# Side-chain requirements of a minibinder against a Bacillaceae glutaredoxin

The target is a glutaredoxin from Bacillaceae, with the sequence: MKEVVLYSRPGCKLCEEVKQLIELFDAHVLEVNIEDNPDLLEKYILEIPVVDISGETLDYRSIDYFQLEKRLQ

The starting design is a 72-residue minibinder: QSVVRKVRIALKMIRKYAERKGDEDFARRVESEIKEIFSKYGLDVNRLSDKDPDEYREVLDELRRLLRRVTQ

In silico complex, binder last:
Amino acid sequence: MKEVVLYSRPGCKLCEEVKQLIELFDAHVLEVNIEDNPDLLEKYILEIPVVDISGETLDYRSIDYFQLEKRLQ
Amino acid sequence: QSVVRKVRIALKMIRKYAERKGDEDFARRVESEIKEIFSKYGLDVNRLSDKDPDEYREVLDELRRLLRRVTQ
């Protein structure tokens, strides 16, 4: 089972959509609230949702079912 | 966690991607294909049940293939 780190924040509708997409795969989601860490907030506030899969990051511009499938299957 | 929940998510995403293409005929064909997939297994897309028939796993597999096609 692969692991996906999802950088998000409460109330992020696009982040919830990405979390649901990941649930279609045999993968474990570690959701990281960027509001809990000032460095993460500064780095990702304009980029969320951001996923990290095996050290590769995708942001909201790149994430869709096809891009996730390529990396999670 | 449940297969029916995953089916609901897949349907939502398929419809969302089909709608984003802005082609009304394409969206109608996708919806017809969804109905055909469910009908193949004796199921109704408008009456999803948490009772766990093995058929929902087969439906989910077909919906994943459709989702890949509408995303490309």
């Amino acid at each position: 089972m692969k692991e996906v780190v999802l950088y998000s924040r409460p109330g992020c509708k696009l982040c919830e959509e990405v979390k649901q997409l990941i649930e279609l795969f045999d993968a474990h989601v570690l959701e990281v609230n960027i509001e809990d860490n000032p460095d993460l907030l500064e780095k990702y506030i304009l980029e969320i949702p951001v996923v990290d899969i095996s050290g590769e990051t995708l942001d909201y511009r790149s994430i869709d079912y096809f891009q996730l499938e390529k990396r999670l299957q | 966690q449940s297969v029916v929940r995953k089916v609901r998510i897949a349907l939502k995403m398929i419809r969302k991607y089909a709608e984003r293409k802005g082609d009304e005929d394409f969206a109608r064909r996708v919806e017809s294909e969804i109905k055909e997939i469910f009908s193949k297994y004796g199921l109704d897309v408008n009456r999803l049940s948490d009772k766990d028939p093995d058929e929902y796993r087969e439906v989910l597999d077909e919906l994943r293939r459709l989702l890949r096609r509408v995303t490309q």

The site is largely helical. One stretch of the target presents the nonpolar Leu21 and Leu24 among the polar Glu17, Gln20 and Glu23. Another presents the aromatic Tyr65 and Phe66, flanked by Glu69 and the loop residue Asp64. The binder meets this surface with helices 1 and 3.

All structures and outcomes described here are computed, and none has been measured. Each design is made from the best one so far, called the template, and compared with it. Edited residues always belong to the binder.

## 1. Leu67 to Asp

Leu67, in helix 3, rests against the target's Tyr65. With Asp in its place, the design is expected to be a weaker binder, and the template stays. No reliable pose emerges, but a plausible cause is the cost of setting a charged carboxylate against an aromatic ring.

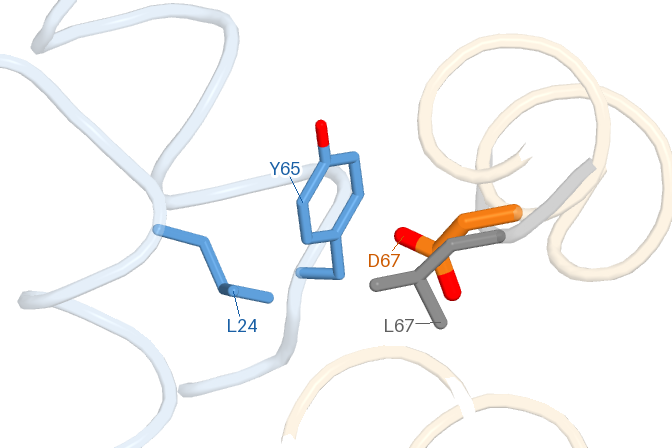
Leu67 to Asp, laid onto the earlier design's pose, with the old side chain gray, the new one orange, and target Leu24 and Tyr65 blue. In every panel, a dashed line is a polar contact in that particular model; the text follows the consensus of the predictions, so the two can differ.

## 2. Met13 to Phe

Met13, in helix 1, touches the target's Glu17 and Leu21. The predicted effect of changing it to Phe is large and positive, and this design becomes the template. Phe13 has the same partners, so the gain probably comes from fit: a flat, rigid ring may cover this patch better than a flexible chain, while losing less freedom on binding.

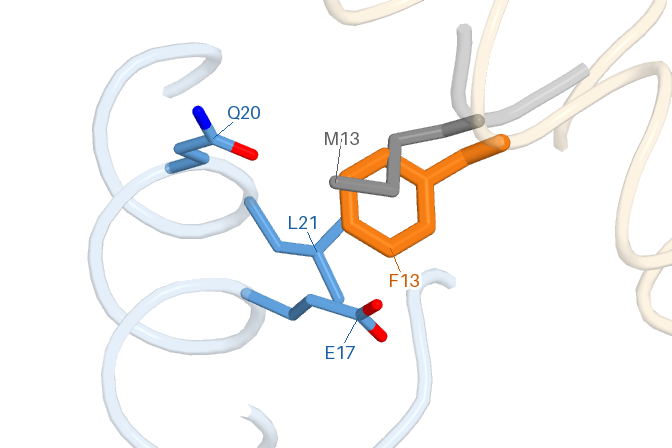
Met13 to Phe, beside target Glu17, Gln20 and Leu21.

## 3. Glu58 to Leu

Glu58, in helix 3, makes no lasting contact with the target. Replacing it with Leu leaves predicted binding about the same, and the edit is not kept. Leu58 is equally uninvolved, which presumably explains the indifference to such different chemistry.

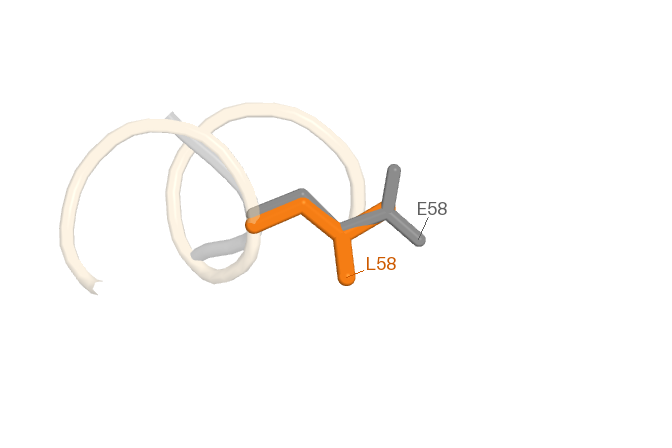
Glu58 to Leu, with no target residue near enough to draw.

## 4. Phe13 to Gln

Phe13, lying against the target's Glu17 and Leu21, becomes Gln. The predicted effect is negative, so Phe stays. Gln13 touches only target Leu21, and the binder's Lys12 loses its hydrogen bond to target Gln20. A slimmer, polar side chain seems to cover the patch less well.

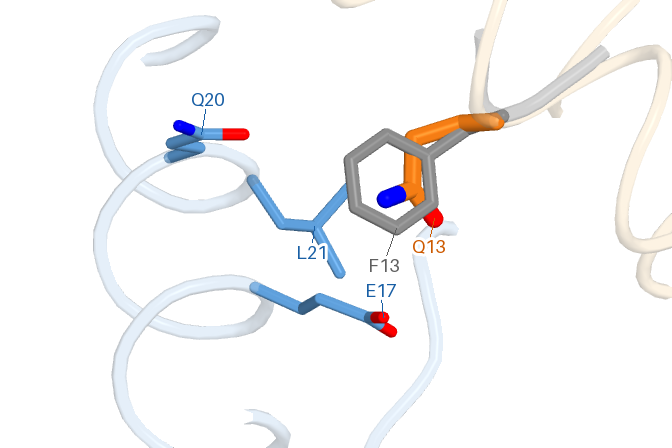
Phe13 to Gln, with target Glu17, Gln20 and Leu21.

## 5. Tyr17 to Asp

The binder's Tyr17, in helix 1, leans on target Tyr65 and hydrogen-bonds to its backbone. The Asp design is expected to be a weaker binder and is set aside. Asp17 has no persistent partner on the target, probably because it is too short to span the gap.

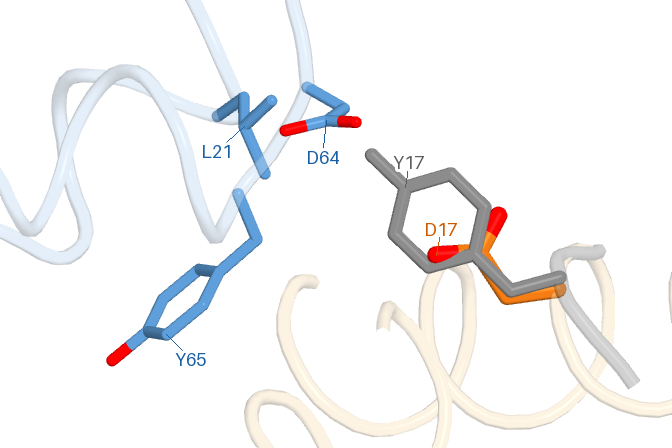
Tyr17 to Asp, near target Leu21, Asp64 and Tyr65.

## 6. Ile9 to Ser

Ile9, in helix 1, nestles among the target's Gln20, Glu23 and Leu24. Changing it to Ser has a large negative predicted effect, and Ile is retained. The binder can no longer be placed with confidence. The small, polar Ser likely leaves empty a space that the branched hydrocarbon fills.

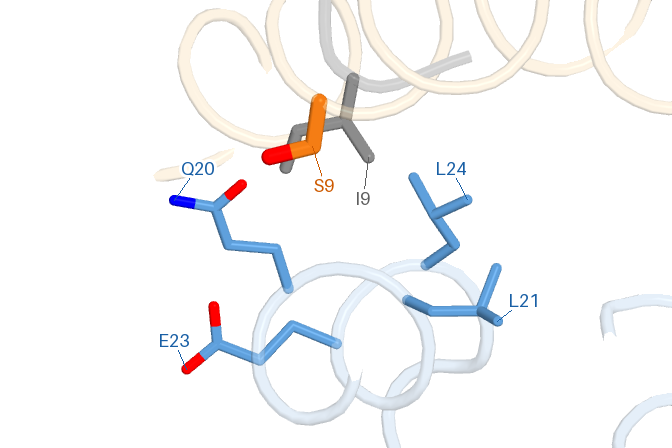
Ile9 to Ser, among target Gln20, Leu21, Glu23 and Leu24.

## 7. Phe13 to Gln and Tyr17 to Ile

Gln replaces Phe13, which covers target Glu17 and Leu21, while Ile replaces Tyr17, which engages target Tyr65. This design is expected to be a much weaker binder and is dropped. It yields no dependable pose. The loss exceeds that with Gln13 alone, suggesting that removing the tyrosine adds to the damage.

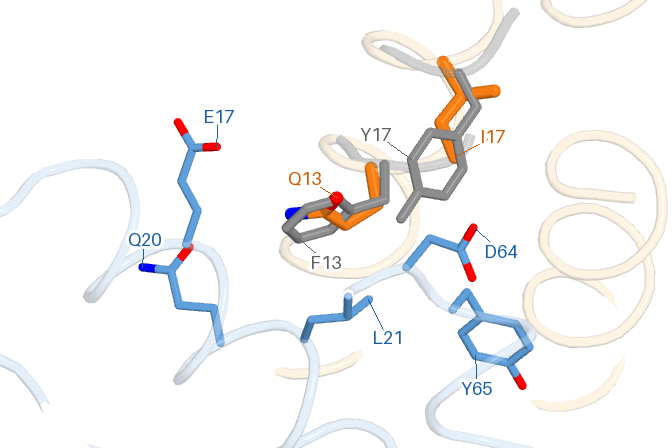
Phe13 to Gln and Tyr17 to Ile, with target Glu17, Gln20, Leu21, Asp64 and Tyr65.

## 8. Glu19 to Lys and Thr71 to Ser

Glu19, a helix 1 residue without a regular target partner, becomes Lys. Thr71, which touches target Asp64 and Phe66 from helix 3, becomes Ser. The design is expected to be a stronger binder, and both edits join Phe13 in the template.

Ser71 hydrogen-bonds to the backbone of target Phe66, perhaps because losing a methyl group lets the hydroxyl turn toward it. Lys19 remains out of contact, although its positive charge could suit this acidic site from a distance. Neither edit is tested alone, so neither can be given the credit.

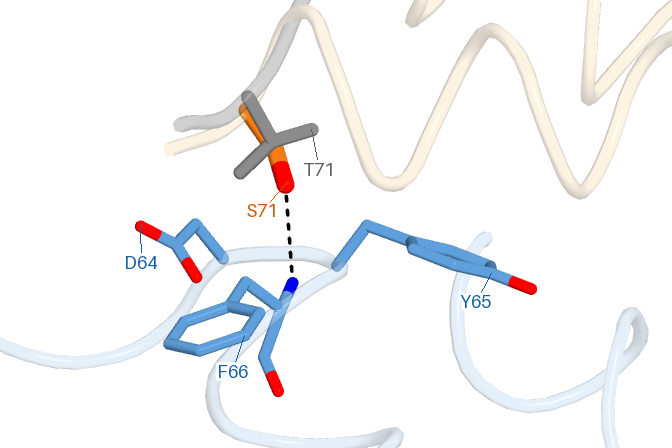
Thr71 to Ser, beside target Asp64, Tyr65 and Phe66.

## 9. Lys16 to Asn

Lys16, in helix 1, forms a salt bridge with the target's Glu17. The predicted effect of Asn here is neutral, and the template keeps Lys. Asn16 holds no steady contact, so the bridge appears dispensable, as is common when water competes for an ion pair.

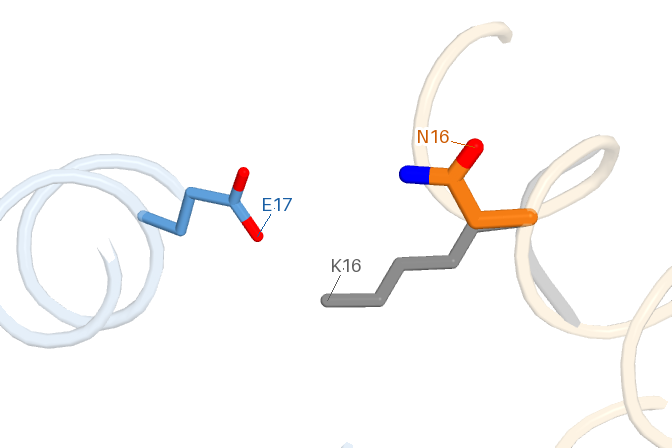
Lys16 to Asn, with target Glu17.

## 10. Arg68 to Phe

Arg68, in helix 3, lies along the target's Tyr65 and Glu69 and forms a salt bridge with the latter. With Phe, the design is expected to bind about as well, and it is not adopted. The ring touches target Tyr65, Phe66 and Glu69, and the binder's Ser71 gains contact with Tyr65. The added packing may offset the lost charge pair.

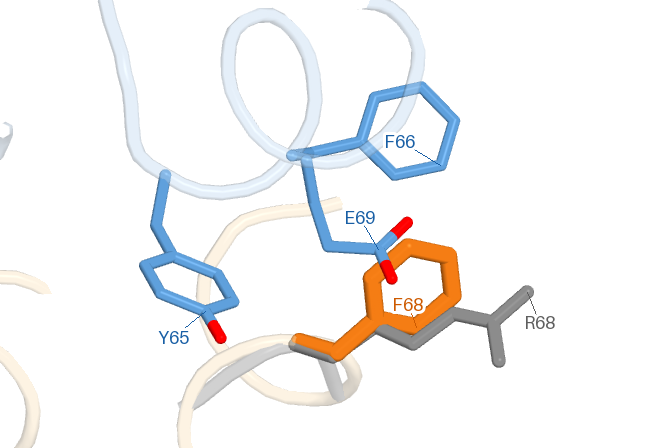
Arg68 to Phe, beside target Tyr65, Phe66 and Glu69.

## 11. Tyr17 to Ile

In the present template, Tyr17 touches target Asp64 and Tyr65 and hydrogen-bonds to the Tyr65 backbone. Changing it to Ile has a strongly negative predicted effect, so Tyr stays.

Ile17 fails to engage the target, and the binder's Ser71 loses its bond to the target's Phe66 backbone. Target Leu24 now meets the binder's Ala10 instead of Lys6, hinting that helix 1 shifts. Since Asp also fares poorly, the position seems to need tyrosine's reach, ring and hydroxyl more than hydrophobicity alone.

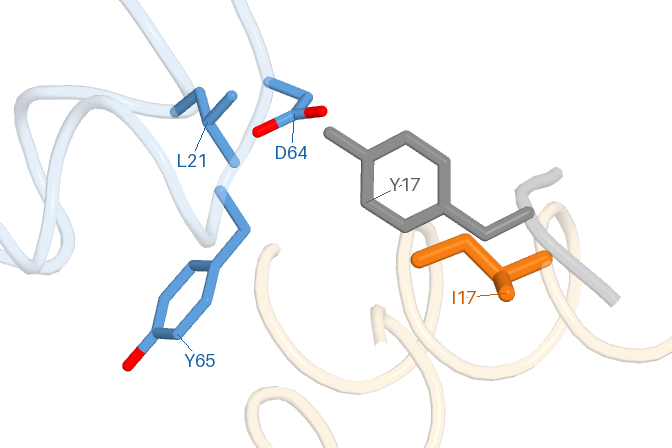
Tyr17 to Ile, near target Leu21, Asp64 and Tyr65.

## 12. Leu67 to Val and Arg68 to Val

Leu67 and Arg68 both touch target Tyr65, and Arg68 also pairs with target Glu69. With Val at both positions, the design is expected to be a far weaker binder and is discarded. Its pose is uncertain. Valine is short and, being beta-branched, a poor helix former, so both packing and helix 3 may suffer. The loss cannot be assigned to either edit alone.

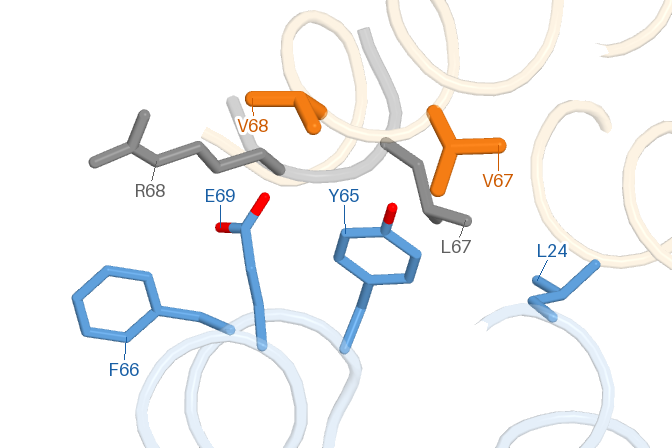
Leu67 to Val and Arg68 to Val, with target Leu24, Tyr65, Phe66 and Glu69.

## 13. Arg5 to Ala and Arg64 to Lys

Ala replaces Arg5, which forms a salt bridge from helix 1 to target Glu23. Lys replaces Arg64, which reaches from helix 3 to touch target Tyr65 and hydrogen-bond to the target's Leu24 backbone. Predicted binding is essentially unchanged, and the template stands.

Ala5 is out of contact, though the binder's Gln1 now touches target Glu23. Lys64 preserves the arginine's interactions and adds packing against target Leu24. The bridge may matter little, or these gains may compensate for it.

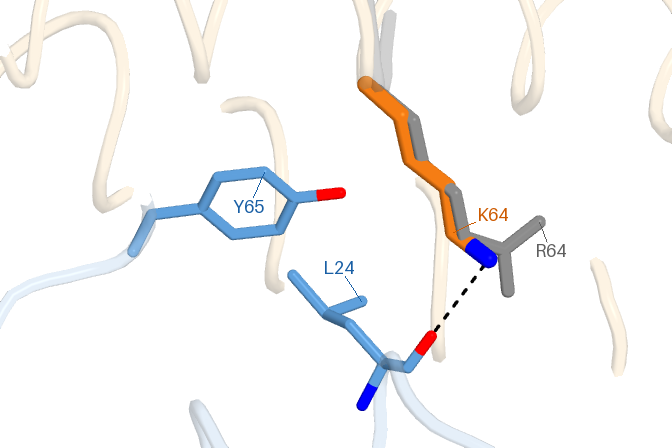
Arg64 to Lys, beside target Leu24 and Tyr65.

## 14. Phe13 to Arg

Phe13, still against the target's Glu17 and Leu21, becomes Arg. The predicted effect is large and negative, and Phe remains. No trustworthy pose is available to inspect. Arg might in principle pair with target Glu17, but burying its charge beside Leu21 probably costs more than such a pair returns.

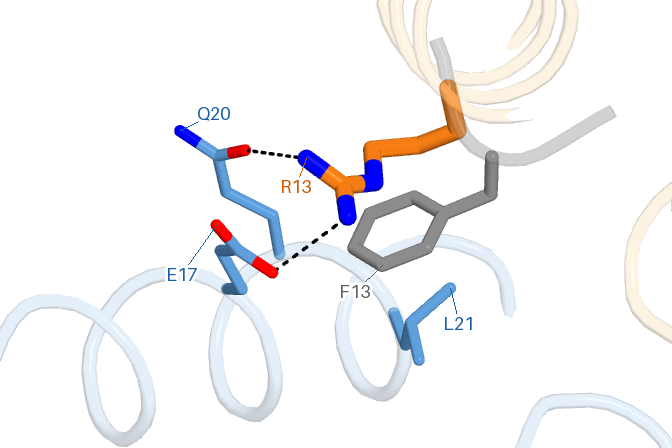
Phe13 to Arg, with target Glu17, Gln20 and Leu21.

## 15. Ser71 to Tyr

Ser71 hydrogen-bonds to the backbone of target Phe66. With Tyr here, the design is expected to be a much weaker binder, so Ser is kept.

Tyr71 touches target Tyr65 and Phe66 but lacks that bond. Helix 1 contacts change too: the binder's Lys6 trades target Leu24 for a salt bridge with target Asp26, Phe13 gains target Gln20, Ile9 loses target Glu23, and Tyr17 loses target Asp64. Such widespread changes suggest that the bulky ring pushes the binder into a poorer position.

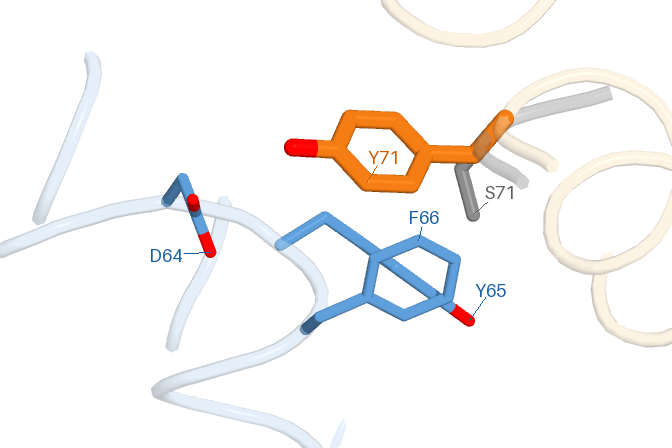
Ser71 to Tyr, with the old binder laid onto the new pose, beside target Asp64, Tyr65 and Phe66.

## 16. Arg64 to Tyr

Arg64, which touches target Tyr65 and bonds to the target's Leu24 backbone, becomes Tyr. The predicted effect is neutral, and the edit is not carried forward.

Tyr64 keeps these interactions and also packs against target Leu24. Like Arg and Lys, it is a long hydrogen-bond donor, which may be all the position needs. The binder's Arg20 gains a salt bridge with target Asp64, and Ser71 gains hydrogen bonds to target Asp64 and the Tyr65 backbone. The contacts do not explain why these additions bring no benefit.

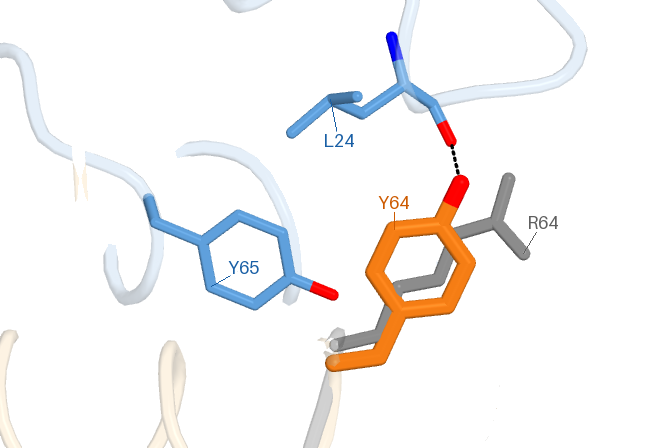
Arg64 to Tyr, beside target Leu24 and Tyr65.

## 17. Phe13 to Arg and Arg68 to Lys

Arg replaces Phe13 against target Glu17 and Leu21, and Lys replaces Arg68 against target Tyr65 and Glu69. The design is expected to be a far weaker binder, leaving the template as it is. The complex has no well-defined pose. Arg13 alone causes a large loss, so little can be inferred about Lys68.

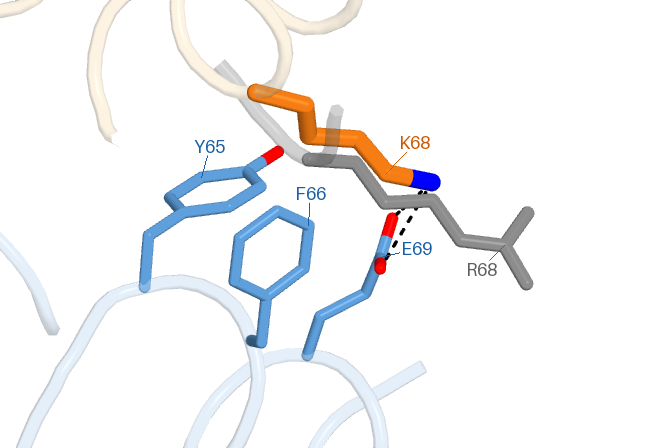
Arg68 to Lys, with target Tyr65, Phe66 and Glu69.

## 18. Phe13 to Trp

Phe13, the partner of target Glu17 and Leu21, becomes the larger aromatic Trp. The predicted effect is negative, and Phe is retained.

Trp13 keeps those partners, reaches target Val18 and hydrogen-bonds to the target's Glu17 backbone. The binder's Lys12 exchanges its hydrogen bond to target Gln20 for a salt bridge with target Glu17. These contacts alone do not account for the loss, though the indole may be too large to sit comfortably.

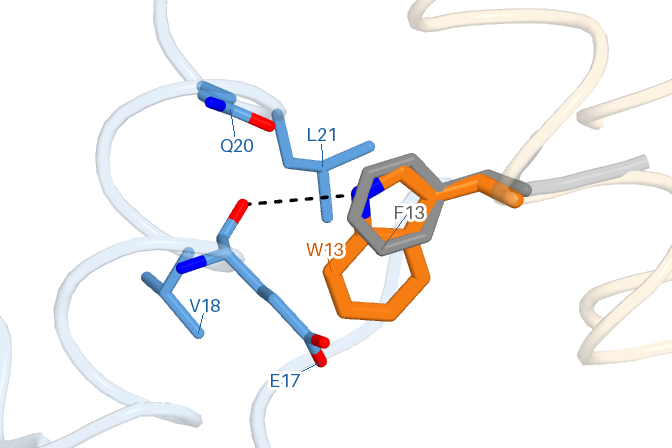
Phe13 to Trp, with target Glu17, Val18, Gln20 and Leu21.

## The resulting binder and what the target favors

The best overall is design 8, which carries Met13 to Phe, Glu19 to Lys and Thr71 to Ser. It is expected to be a much stronger binder than the starting design, and its interface is predicted with confidence.

Its sequence is: QSVVRKVRIALKFIRKYAKRKGDEDFARRVESEIKEIFSKYGLDVNRLSDKDPDEYREVLDELRRLLRRVSQ

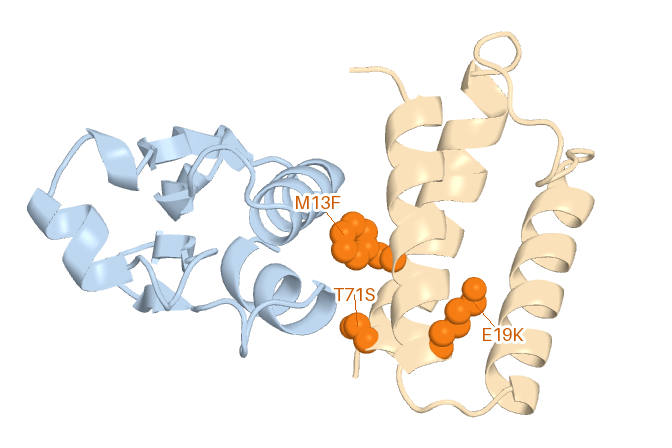
The whole final complex, with the target pale blue, the binder pale orange and the side chains that differ from the start as orange spheres.

On binder helix 1, the predictions favor a branched hydrophobic Ile9 beside target Leu24, a Phe13 ring over target Leu21, and a Tyr17 that reaches the target's Tyr65 backbone. On helix 3, they favor a nonpolar Leu67 against target Tyr65 and a small residue at 71, where Ser, introduced together with Lys19, bonds to the target's Phe66 backbone.

Several charged binder positions appear more tolerant. Position 64 accepts other long hydrogen-bond donors, position 68 accepts Phe, and the salt bridges from 5, 16 and 68 are each lost in some design with little predicted change.

The predictions disfavor charge at binder positions 13 and 67, Met, Gln or Trp in place of Phe13, shorter side chains at 9 and 17, paired valines at 67 and 68, and bulk at 71. Above all, they favor closely fitting nonpolar and aromatic side chains around the target's Leu21, Leu24 and Tyr65.